Scientist: The target is a DUF6482 family protein from Halopseudomonas: MTLDELHKMASEGQIIELNVLSHEGSIYLVEAVLESRQEILKKEPGDKRPWTFRSFEEARRTLVEIPLETIDLIHHNVYDEIGPAGQSNAPKAPPMRLTYPLHT

The starting design is an 83-residue minibinder: SKLSDEQIDKIQFFMLDFLQYAYKNKPDKYEEYEKKFNRLAERLLKYGKKFSVSEKSINELLEKIKKNEDKEKTAEEMLRLLQ

Backbone model:
């Protein structure tokens, strides 16, 4: 999903959530949640790798023209979900999130 | 004093890490911390880089965050400094 596609889909009301995924507080990705799937923001059509950002604010400012009210910052820790202990089959706490206005 | 984007990211990372800790270890206080942290998060964005605290106080807070020795005490100090 590119920024132009995200803008179009958000304008059509297809985006349920817009999330910034934080990897150890140093690498940030953008995830768009639709009714039946999630898509990661990519810089160019056909890119196989996510568009990475150096800060939350850099990601949020890149999205400033997207017609959505809020954006969530989510702590993405895949290793806690895959951990070696008996916790892998038990319900886990949902990922913690902070909700921000997308527009200032 | 102004907070840099990097300092804000470190504070936000701590808030998320602490909420995960509080969910597991302090369930009776979790909702209170969640509410306070979302309010602080909005203030970090809105007033963002203009808090009335010294760079020294911020650097001391960031060092406590990095050491990660007493999460609840660090969270309470953060809330007091950045209100």
């Amino acid at each position: 999903m590119t920024l132009d596609e995200l803008h179009k889909m958000a304008s059509e009301g297809q985006i349920i959530e817009l999330n910034v995924l934080s990897h150890e507080g140093s690498i940030y990705l953008v995830e768009a949640v639709l009714e039946s799937r999630q898509e990661i923001l990519k810089k160019e059509p056909g890119d196989k790798r996510p568009w990475t950002f150096r800060s939350f604010e850099e990601a949020r400012r890149t999205l400033v023209e997207i017609p959505l009210e809020t954006i969530d910052l989510i702590h993405h820790n895949v290793y806690d979900e895959i951990g070696p202990a008996g916790q892998s089959n038990a319900p886990k706490a949902p990922p913690m999130r902070l909700t921000y206005p997308l527009h200032t | 004093s102004k907070l840099s984007d990097e300092q804000i990211d470190k504070i936000q990372f701590f808030m998320l890490d602490f909420l995960q800790y509080a969910y597991k270890n302090k369930p009776d206080k979790y909702e209170e911390y969640e509410k306070k942290f979302n309010r602080l998060a909005e203030r970090l964005l809105k007033y963002g880089k203009k808090f009335s605290v010294s760079e020294k106080s911020i650097n001391e807070l960031l060092e406590k965050i990095k050491k990660n020795e007493d999460k609840e005490k660090t969270a309470e100090e953060m809330l007091r400094l950045l209100q």

How does it sit?

Colleague: Two helices make the contacts. On the first, D9 hydrogen-bonds to the backbone of target F56, Q12 to target Y100, and Q20 to target D80, while L16 lies against target L73, H75 and M96 through L98. On the second, N38 hydrogen-bonds to the backbone of target T99, and A41 and L45 flank target Y100. All structures and binding changes here are computed, not measured. Each mutant carries swaps in the binder and is compared with the reference, the best design so far.

Scientist: What does Q12A do?

Colleague: Predicted affinity decreases sharply. Glutamine rests against target L73 and hydrogen-bonds to Y100. Alanine is probably too short for either job, and the mutant finds no reliable placement.

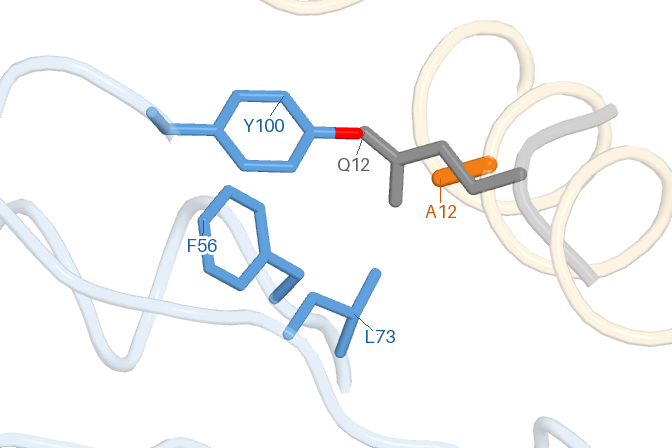
Q12A near target F56, L73 and Y100, with the old side chain gray, the new one orange and the target blue. In every panel, a dashed line is a polar contact in that particular model; the description keeps to bonds found in a majority of the models.

Scientist: And Q12K?

Colleague: It comes out far behind in the prediction, with no dependable pose. Lysine has the reach, but it brings a charge beside target L73 and cannot accept a hydrogen bond, so length alone seems insufficient.

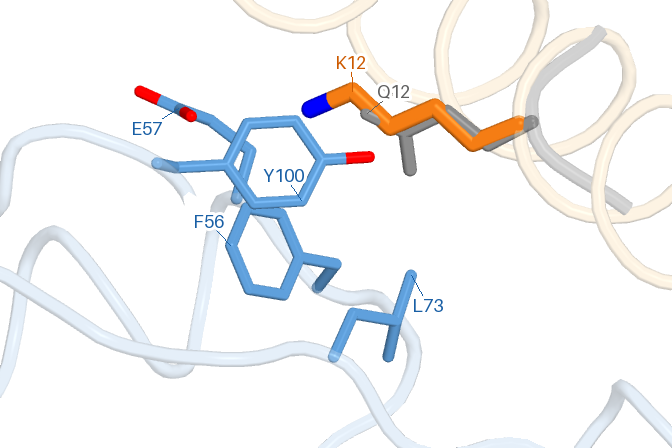
Q12K beside target F56, E57, L73 and Y100.

Scientist: What about F13I+L45H?

Colleague: Predicted affinity is essentially unchanged. Isoleucine keeps phenylalanine's contacts with target G25 and H75 but loses E24. Histidine retains leucine's partners, target R60, Y100 and P101, and adds a hydrogen bond to R60. Gains and losses may cancel, and neither swap is kept.

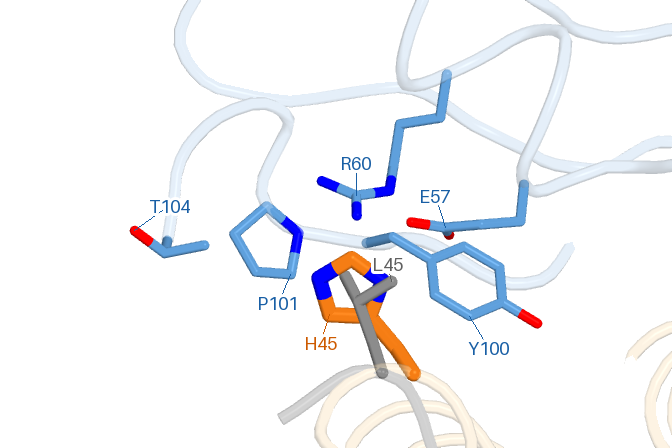
L45H with target R60, Y100 and P101.

Scientist: How does Q12F+F13M fare?

Colleague: Predicted affinity drops steeply, and the binder's position becomes uncertain. Phenylalanine cannot make glutamine's hydrogen bond to target Y100, while methionine replaces the ring against target G25 and H75. The earlier mutants point toward position 12, though these two swaps aren't separated.

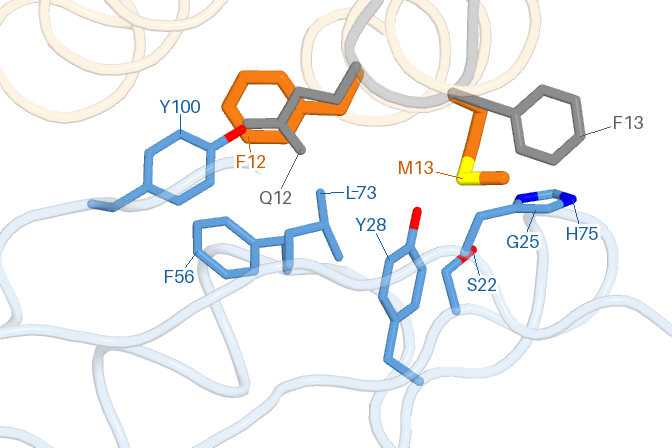
Q12F+F13M near target G25, L73, H75 and Y100.

Scientist: And F13R+L19V?

Colleague: That pair falls far behind in the prediction, without a trustworthy pose. Arginine puts a charge where phenylalanine meets target E24, G25 and H75, and valine shortens the side chain touching target M96. Either could be responsible.

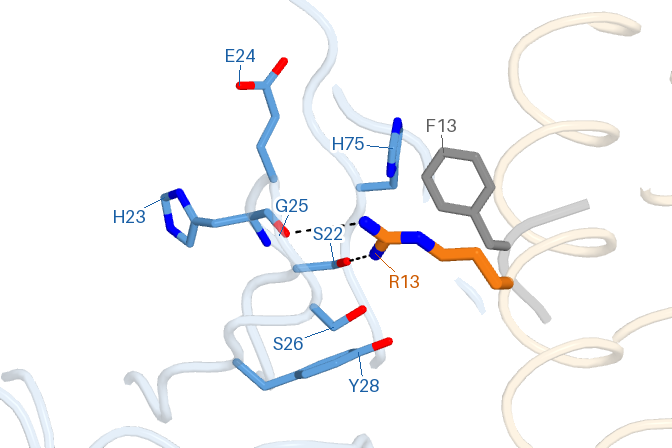
F13R beside target E24, G25 and H75.

Scientist: What happens with F13I+N38Q?

Colleague: Predicted affinity increases, and this becomes the reference. I13 again touches target G25 and H75, and the longer Q38 preserves the hydrogen bond to the backbone of target T99. Binder D17 also gains a hydrogen bond to target H75. That may help, but neither swap can take the credit alone.

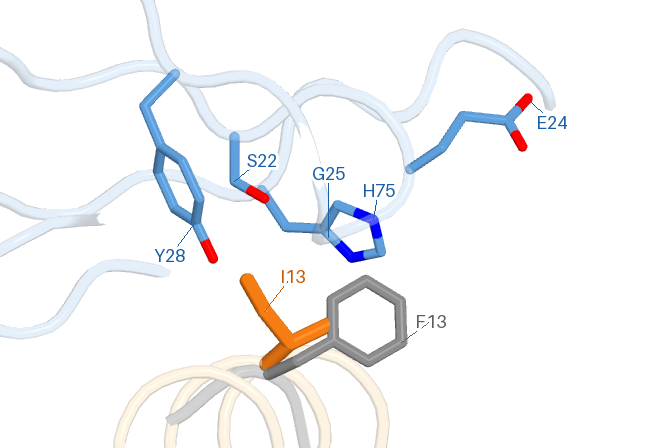
F13I near target E24, G25 and H75.

Scientist: What about E6K+L45A?

Colleague: It comes out ahead in the prediction, so both swaps carry forward. Position 6 has no lasting target contact with either residue. A45 still touches target Y100 and P101, and trades leucine's packing against R60 for a hydrogen bond through its own backbone. Binder Q12 also settles against target Y100. Position 45 apparently can manage without bulk.

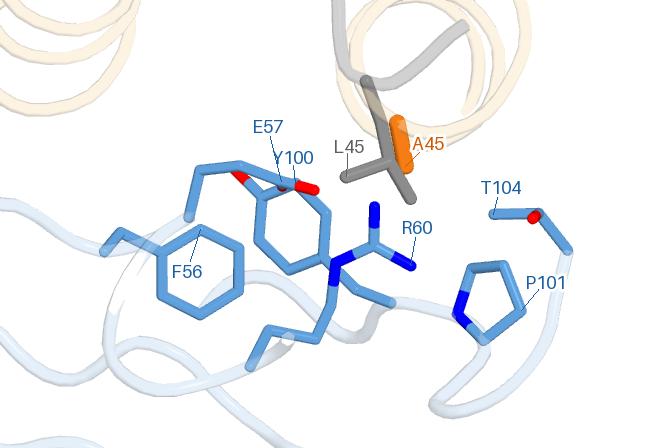
L45A with target R60, Y100 and P101.

Scientist: And D9G+Q20E?

Colleague: Predicted affinity decreases. In the reference, D9 hydrogen-bonds to target Y28 and the F56 backbone and lies against S55, whereas glycine only grazes Y28. Position 20 by now merely brushes the target, with either residue. Losing aspartate's bonds is the likelier cause, and glycine may also loosen the helix.

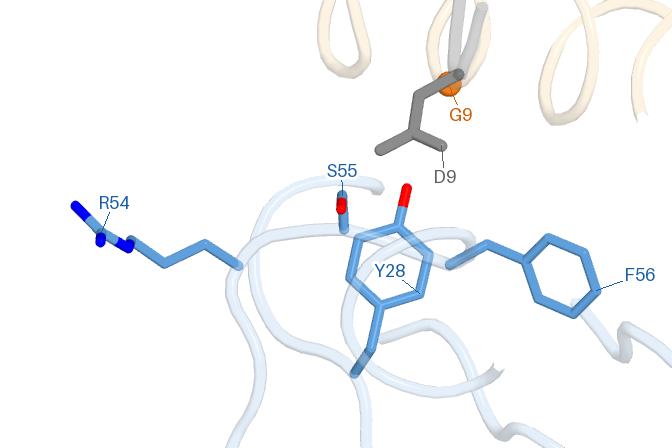
D9G beside target Y28, S55 and F56.

Scientist: What does L16A do by itself?

Colleague: It brings a large decrease in predicted affinity and leaves no convincing pose. Leucine nestles among target L73, H75, M96, R97 and L98. A lone methyl group presumably leaves that largely hydrophobic patch unfilled.

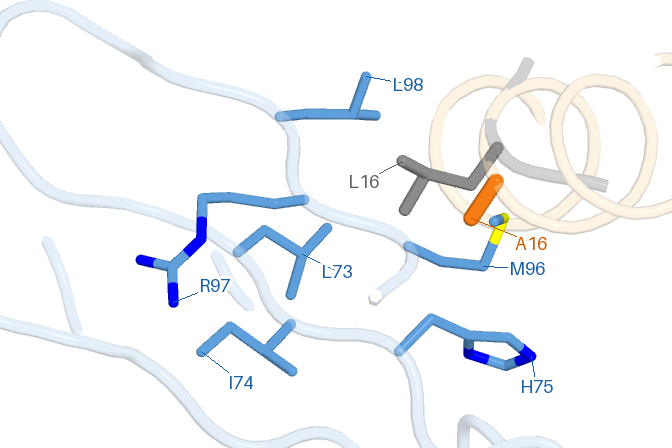
L16A among target L73, H75, M96, R97 and L98.

Scientist: How about E42I+A45L?

Colleague: This mutant comes out ahead in the prediction and is the new reference. E42 only skims target T99, while isoleucine lightly touches T99, Y100 and P101. The restored L45 leans on target R60 and P101, giving up the backbone hydrogen bond, and binder Q12 loses its packing against target Y100. More nonpolar surface near P101 plausibly helps, though each swap's share is unknown.

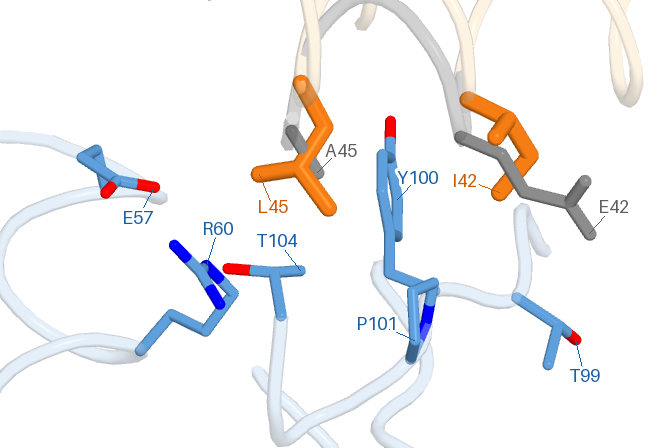
E42I+A45L near target R60, T99, Y100 and P101.

Scientist: And I13V+L16A?

Colleague: Predicted affinity decreases greatly, with no settled placement. Both swaps trim side chains bordering target H75. L16A alone already causes a large loss, so this says little about valine at 13.

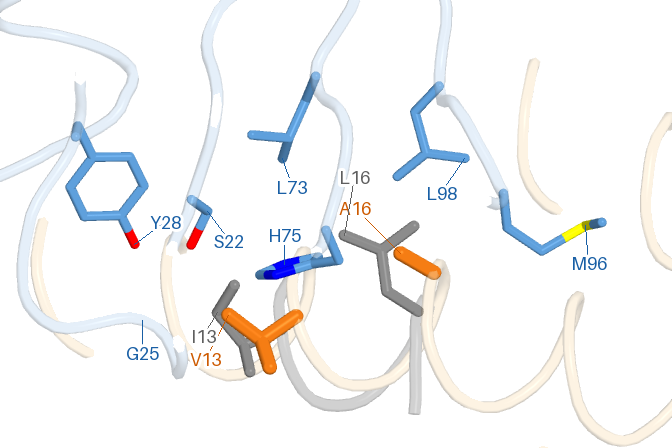
I13V+L16A with target G25, L73, H75 and L98.

Scientist: What about A41L+L45K?

Colleague: It lands far behind in the prediction, and its pose is unresolved. A41 sits against target L98 and Y100, where leucine may not fit. Lysine at 45 would bring a positive charge near target R60. Crowding, repulsion or both could explain it.

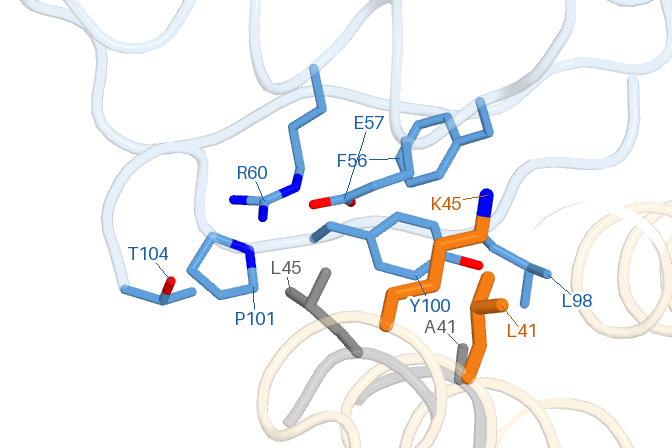
A41L+L45K laid onto the earlier design's pose, near target R60, L98, Y100 and P101.

Scientist: How does D9Y+K24Q do?

Colleague: Predicted affinity falls a long way, and no clear binding arrangement emerges. Binder K24 has no persistent target contact, so suspicion rests on the bulky tyrosine replacing a compact hydrogen-bond acceptor at target Y28 and F56. Both mutants lacking D9 lose ground, although each has a second swap.

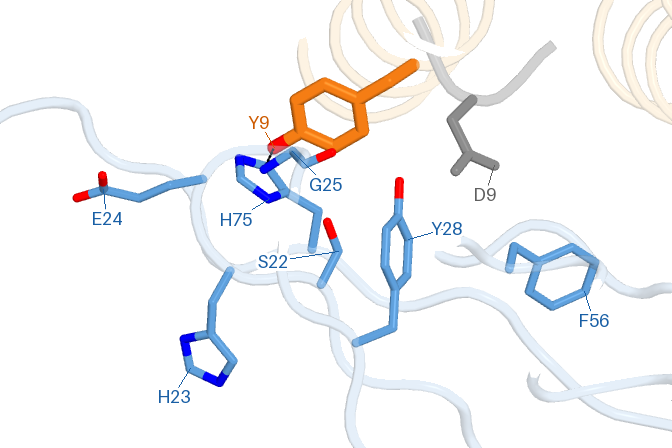
D9Y beside target Y28 and F56.

Scientist: And L16V+Q38G?

Colleague: The prediction puts it far behind, without a credible pose. Valine is hydrophobic but reaches less far than leucine toward target L73 and L98. Glycine removes the side chain that bonds to the backbone of target T99. Both losses could matter.

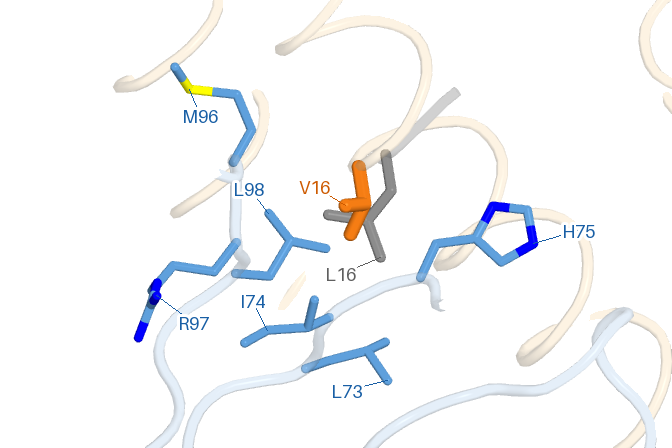
L16V among target L73, H75, M96 and L98.

Scientist: What happens with Q12L+A41P?

Colleague: There is a large decrease in predicted affinity. L12 touches target F56, L73 and Y100, but the hydrogen bond to Y100 is gone. P41 keeps target Y100 and loses L98. Binder Q38 gains contact with target L98 and a bond to the R97 backbone, while binder L45 leaves target R60 and P101. Proline may distort the second helix, but the missing bond could contribute too.

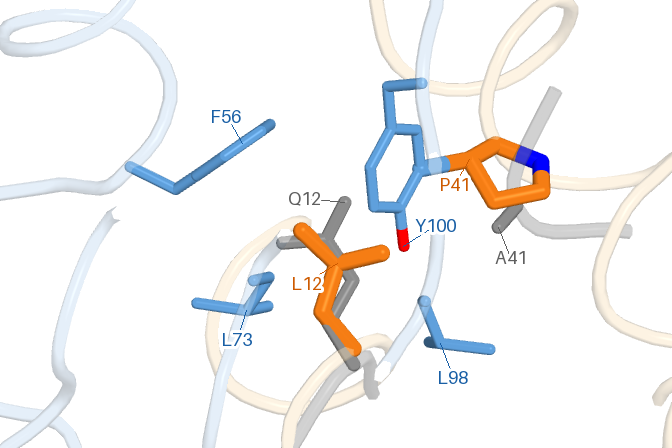
Q12L+A41P near target F56, L73, L98 and Y100.

Scientist: What about E34Q?

Colleague: Predicted affinity increases, and the swap joins the reference. Glutamate has no steady partner on the target, and glutamine makes only glancing contact with target R97. The gain belongs to this swap, but so faint a contact doesn't explain it.

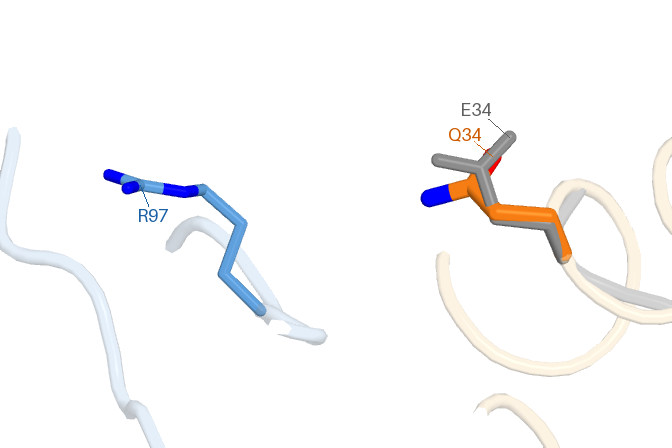
E34Q beside target R97.

Scientist: And M78I?

Colleague: The prediction is about level, so the reference stays. Position 78 is on the fourth helix, and neither residue engages the target. Elsewhere, binder Q12 gains packing against target Y100 and binder M15 loses target L98, with no evident net effect.

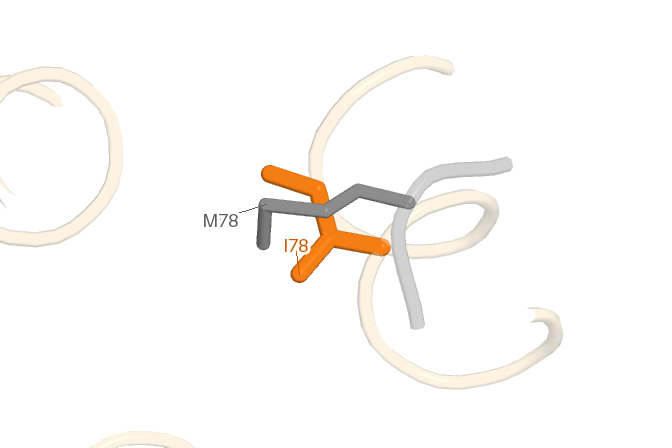
M78I, with no target residue close enough to be drawn.

Scientist: Which design is best overall?

Colleague: The one carrying E6K+F13I+E34Q+N38Q+E42I, with leucine back at 45. It comes out far ahead of the start in the prediction, and its interface is modelled with confidence. There, I42 rests against target Y100, and binder D5 forms a salt bridge with target R61.

Its sequence is: SKLSDKQIDKIQIFMLDFLQYAYKNKPDKYEEYQKKFQRLAIRLLKYGKKFSVSEKSINELLEKIKKNEDKEKTAEEMLRLLQ

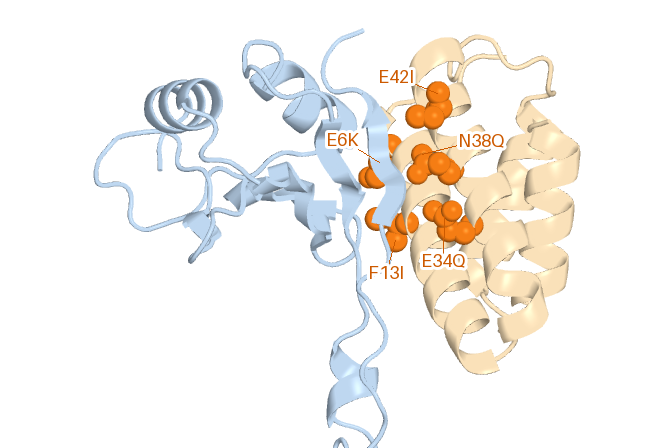
The final complex, with the target pale blue, the binder pale orange and side chains that differ from the start as orange spheres.

Scientist: So what does this target want from a binder?

Colleague: The predictions favor a hydrophobic center with well-placed hydrogen bonds around it. Single swaps give the firmest support to binder L16, filling the patch around target L73 and L98, and Q12, bonding to target Y100. Paired swaps suggest keeping aspartate at 9 for target Y28 and F56, an amide at 38 for the target T99 backbone, and a small residue at 41. Isoleucine suits 13 and 42, position 45 accommodates leucine, alanine or histidine, and glutamine is preferred to glutamate at 34. The predictions argue against shrinking L16 or replacing Q12 and, less certainly, against removing D9, putting bulk or proline at 41, or placing a positive charge at 13 or 45.